# Designing a nanobody against ribosomal protein uS8

The target is small ribosomal subunit protein uS8: MVHMNVLADALKSINNAEKRGKHQVLIRPCSKVIVRFLTVMMKHGYIGEFEITDDHRAGKIVVNLTGRLNKCGVINLEKWQNNLLPSRQFGFIVLTTSAGIMDHEEARRKHTGGKILGVFF

The starting nanobody, numbered sequentially rather than by an antibody scheme: QVQLQESGGGLVQPGGSLRLSCAASGSISSLLGMGWYRQPPGKQREWVATIFGSGRPSYADSVKGRFAISRDNAKNTVYLQMNDLKPEDTAVYYCNASDEDDDSWGQGTQVTVSS

The structures and effects on binding described here are computed rather than measured, so however reasonable they look, they remain predictions.

## CDR1 and contacts in the other loops

The first trial, L32S, ranks lower than the starting design, which remains the template, the best design so far and the basis for each new trial. Leu32 in CDR1 rests against the target's Leu26 and Val62, whereas the serine variant has no reliably predicted pose. A small polar side chain is probably a poor cover for these hydrophobic strand residues.

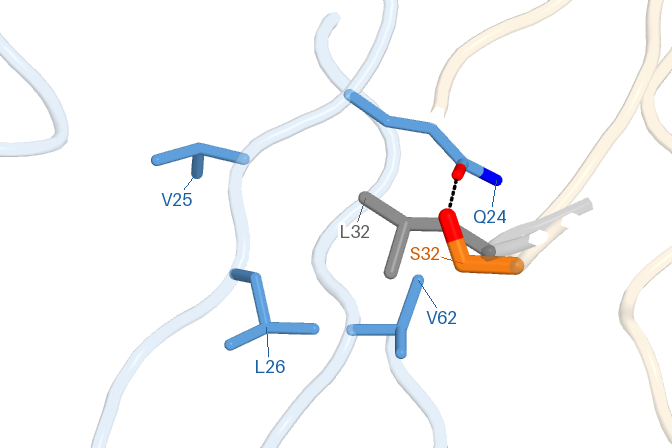
L32S, with the old side chain in gray, the new one in orange, and the target's Gln24, Val25, Leu26 and Val62 in blue. In every panel, a dashed line is a polar contact in that particular model; the text follows the consensus of the predictions, so the two can differ.

G53R with D103N also scores below the template. In CDR3, Asp103 forms a salt bridge with the target's Lys22 and hydrogen bonds to the backbone and side chain of its His23; neutral Asn103 only grazes that loop. Arg53 in CDR2 finds no lasting partner, and new contacts from framework Tyr37 and Trp47 do not compensate. The lost charge is a likely cause, although the changes are not tested separately.

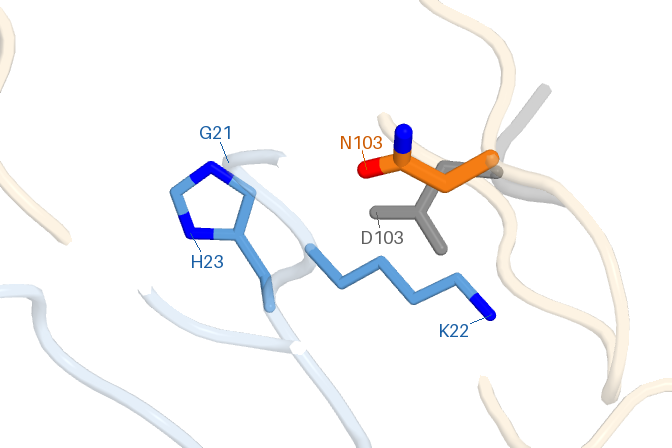
D103N beside the target's Gly21, Lys22 and His23.

With G33D, the nanobody is predicted to bind far more weakly. The backbone of Gly33 in CDR1 hydrogen bonds to the target's Gln24, and the variant cannot be placed with confidence. Such a close approach may leave no room for a side chain, particularly a charged one.

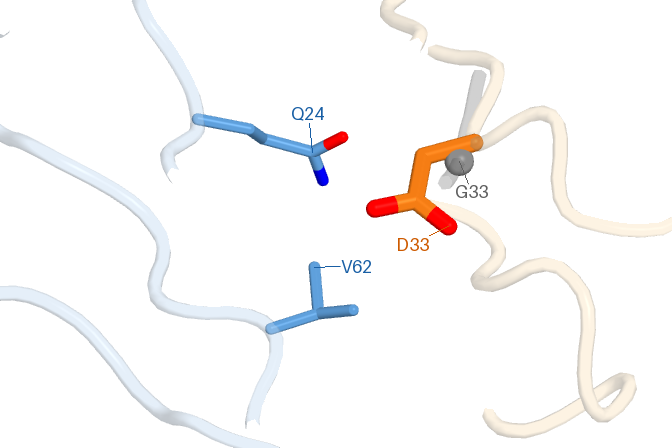
G33D laid onto the template's pose, near the target's Gln24 and Val62.

S30G ranks about level with the template and is not kept. Neither serine nor glycine at this CDR1 position touches the target consistently, which fits the lack of effect.

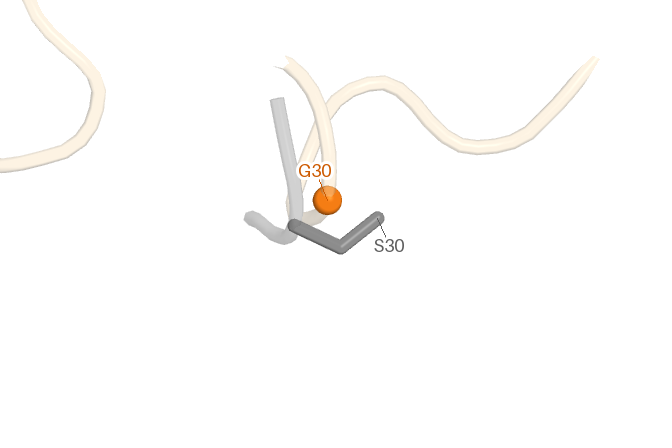
S30G, with no target residue close enough to be drawn.

The pair L32F and S58R ranks far lower. In the template, Leu32 covers the target's Leu26 and Val62, while Ser58 in CDR2 hydrogen bonds to its Glu49. The variant has no dependable pose. Both replacements are larger, and either could crowd the interface.

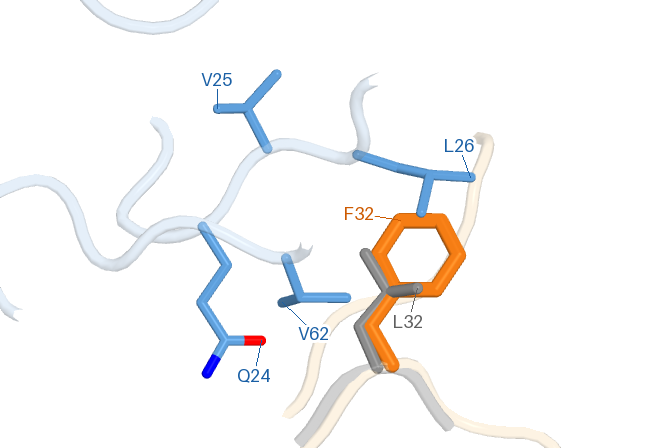
L32F beside the target's Gln24, Val25, Leu26 and Val62.

## Around the target's Glu51 and His23

S54G with R56K scores far above the template and replaces it. Previously, Ser54 in CDR2 hydrogen bonds to the target's Glu51, and Arg56 forms salt bridges with Glu49 and Glu51. Now the backbones of the binder's Gly54, Gly55 and Lys56 all hydrogen bond to Glu51. Lys56 also lies against that glutamate and keeps arginine's hydrogen bond to the backbone of the target's Phe50, while the binder's Ser58 gains packing against Glu49.

Glycine permits backbone angles that other residues disfavor, so it may let the loop cup the glutamate closely enough to outweigh the lost salt bridges. The credit nevertheless belongs to the pair, since neither change is tried alone.

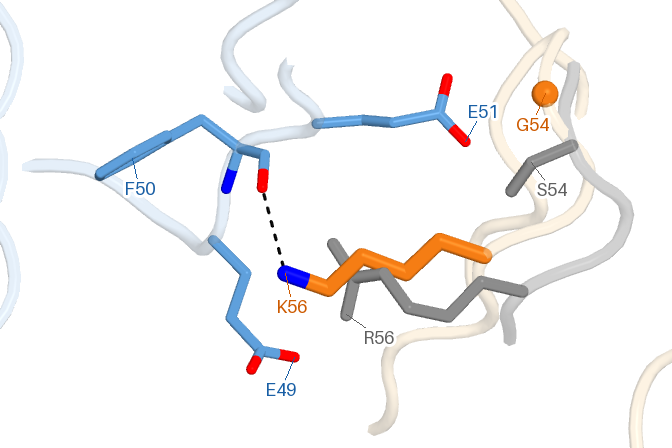
S54G and R56K beside the target's Glu49, Phe50 and Glu51.

Adding N96D is predicted to make the nanobody bind more tightly, and this change is also carried forward. Asn96, at the base of CDR3, has no stable contact, but Asp96 packs against the target's His23 and hydrogen bonds to it. A carboxylate is a strong acceptor for a histidine ring's NH, which may explain the gain. Nearby, the binder's Asp102 acquires a salt bridge to the target's Arg20, and Asp103 settles against the target's Lys22.

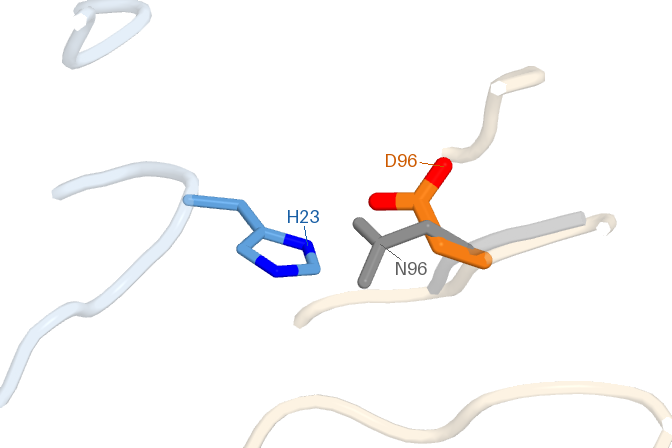
N96D beside the target's His23.

## CDR2 and Ser98 along the target's strands

On its own, S58R ranks far lower than the updated template. Ser58 both touches and hydrogen bonds to the target's Glu49, whereas arginine yields no trustworthy pose. Although its charge complements glutamate, it is probably too long for this site. This change could account for the earlier result with L32F, leaving the effect of phenylalanine unknown.

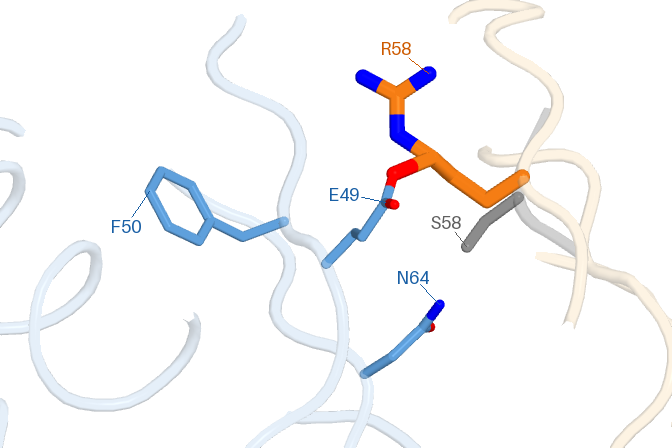
S58R beside the target's Glu49, Phe50 and Asn64.

T50I combined with G53Y scores far below the template. In CDR2, Thr50 sits against the target's Asn64, and Gly53 just brushes its Glu51. Isoleucine removes a hydroxyl beside a polar partner, and tyrosine adds a bulky ring, but the variant's placement is too uncertain to tell which matters.

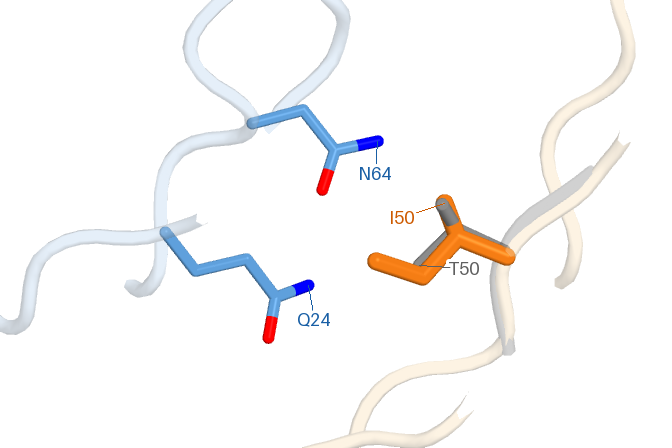
T50I laid onto the template's pose, near the target's Gln24 and Asn64.

A variant carrying S58P and S98T is predicted to bind much more weakly, and no convincing pose emerges. Proline lacks the hydroxyl that Ser58 offers the target's Glu49, and it constrains the backbone. Threonine adds a methyl group where Ser98 in CDR3 meets the target's Gln24. Either could contribute.

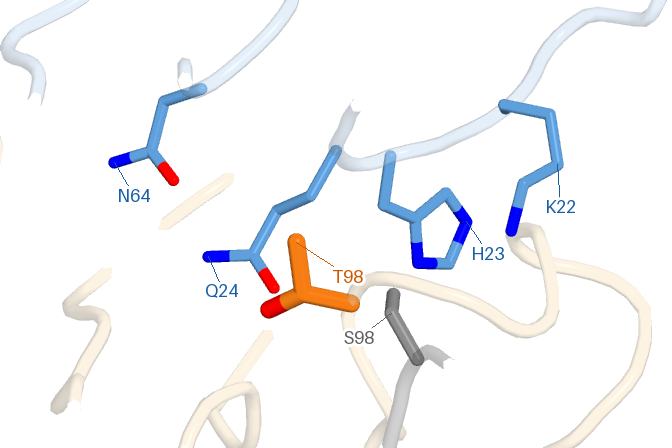
S98T laid onto the template's pose, near the target's Lys22, His23, Gln24 and Asn64.

G53Y alone ranks far lower, again without a well-defined pose. Gly53 hardly contacts the target's Glu51, so lost contacts do not explain the result; the loop may need glycine's small size or flexibility. Because tyrosine suffices for a large drop, the paired trial says little about T50I.

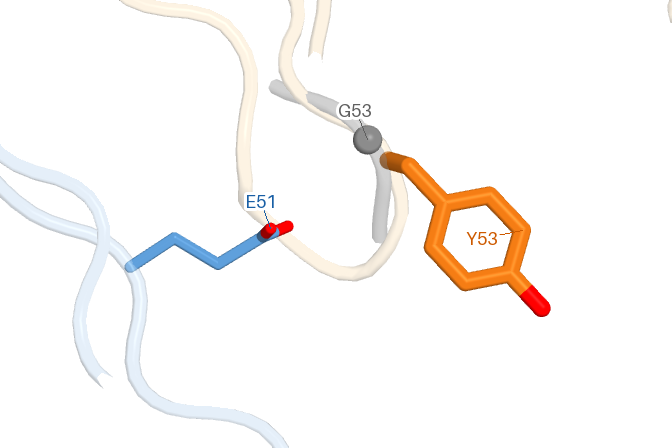
G53Y laid onto the template's pose, near the target's Glu51.

One position along, G54Y scores far below the template. Gly54 hydrogen bonds to the target's Glu51 through its backbone, and the tyrosine variant cannot be positioned reliably. A large side chain plausibly disturbs the turn that presents this backbone.

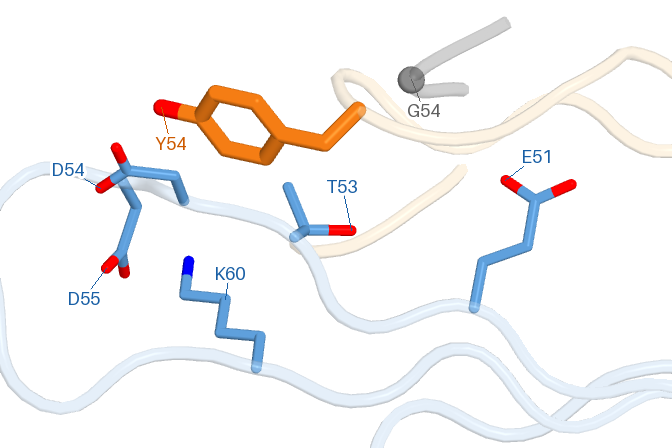
G54Y with the target's Glu51, Thr53, Asp54, Asp55 and Lys60.

Together, F52L and S98G rank far lower. Phe52 in CDR2 spans the target's Phe50, Glu51, Val62 and Asn64, while the binder's Ser98 lies against Gln24. With both side chains reduced, the binding mode becomes uncertain. Leucine may not fill the space of the broad aromatic ring, but the loss of serine could matter too.

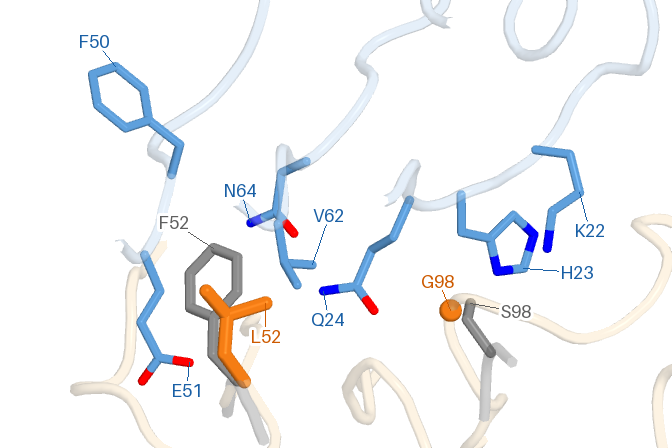
F52L and S98G laid onto the template's pose, with target residues including Gln24, Phe50, Glu51, Val62 and Asn64.

## CDR3 and the CDR2 turn

D96N with S98R is predicted to bind more weakly than the template. Arg98 keeps the contact with the target's Gln24, reaches its His23 and hydrogen bonds to its Asn64. However, Asn96 lets go of His23, and the binder's Asp102 loses its links to the target's Arg20 and Lys22. Undoing the favorable N96D change probably accounts for at least part of the decline, and arginine's new contacts do not make up for it.

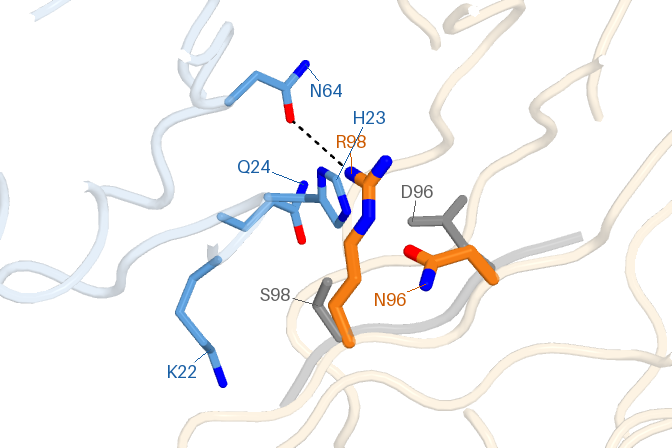
D96N and S98R beside the target's Lys22, His23, Gln24 and Asn64.

S98T with D103E scores below the template. Thr98 meets the target's Gln24 as serine does. Glu103 still engages the side chain of the target's His23, but loses the bond to its backbone and the salt bridge to neighboring Lys22. The binder's Asp96 also loses its hydrogen bond, and Leu32 some of its packing. Glutamate's extra methylene may misplace the charge, although threonine's share is not isolated. Since threonine is compatible with a defined pose here, proline is the likelier cause of the larger drop with S58P and S98T.

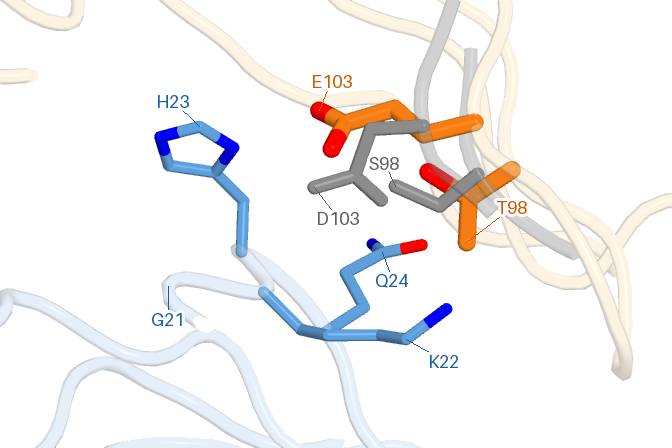
S98T and D103E beside the target's Gly21, Lys22, His23 and Gln24.

In CDR2, G54D paired with Y59F ranks far lower than the template. Gly54 offers its backbone to the target's Glu51, and Tyr59 only skims the target's Glu49; with both replaced, no reliable pose is found. Aspartate may strain the turn and be repelled by the glutamate it faces, which makes it the likelier cause, though neither change is tested alone.

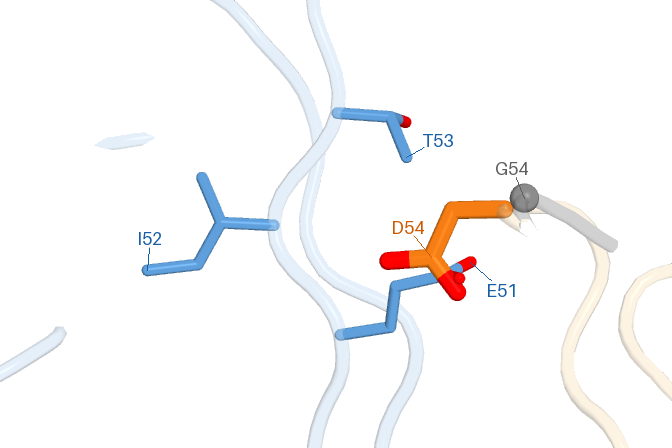
G54D laid onto the template's pose, near the target's Glu51, Ile52 and Thr53.

## The whole interface

The best design carries S54G, R56K and N96D. It ranks far higher than the starting nanobody, and its interface is predicted with confidence.

Its sequence is: QVQLQESGGGLVQPGGSLRLSCAASGSISSLLGMGWYRQPPGKQREWVATIFGGGKPSYADSVKGRFAISRDNAKNTVYLQMNDLKPEDTAVYYCDASDEDDDSWGQGTQVTVSS

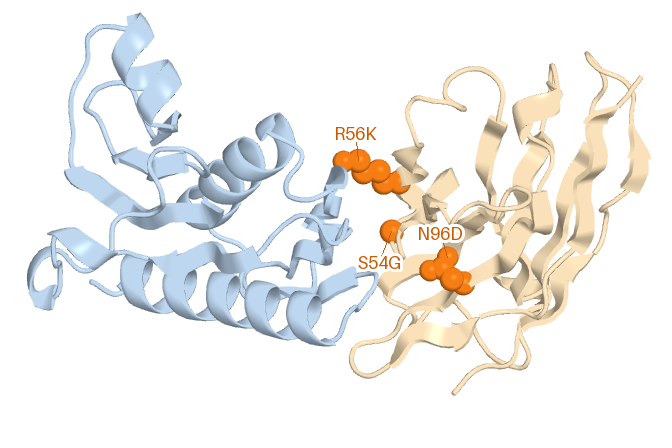
The final complex, with the target in pale blue, the nanobody in pale orange, and side chains that differ from the start as orange spheres.

The predictions favor a compact CDR2 against the target's acidic strand. Gly54, Gly55 and Lys56 offer their backbones to the target's Glu51, with glycine preferred at position 53 and a small hydrogen-bonding serine at 58 facing the target's Glu49. The binder's aromatic Phe52 and aliphatic Leu32 cover the adjoining patch around the target's Val62. Thr50 rests on the target's Asn64, and the small Gly33 and Ser98 lie close to its Gln24.

Against the target's Arg20, Lys22 and His23, the predictions favor short acidic side chains: aspartates at binder positions 96, 102 and 103, with framework Tyr37 and Trp105 also packing against the histidine.

They disfavor serine at binder position 32, aspartate at 33, tyrosine at 53 or 54, and arginine at 58. Placing aspartate at 54 or replacing Phe52 or Asp103 also looks unfavorable, though that evidence comes only from paired changes. Complementary charge appears to help only where the side chain's size and the loop's shape also fit.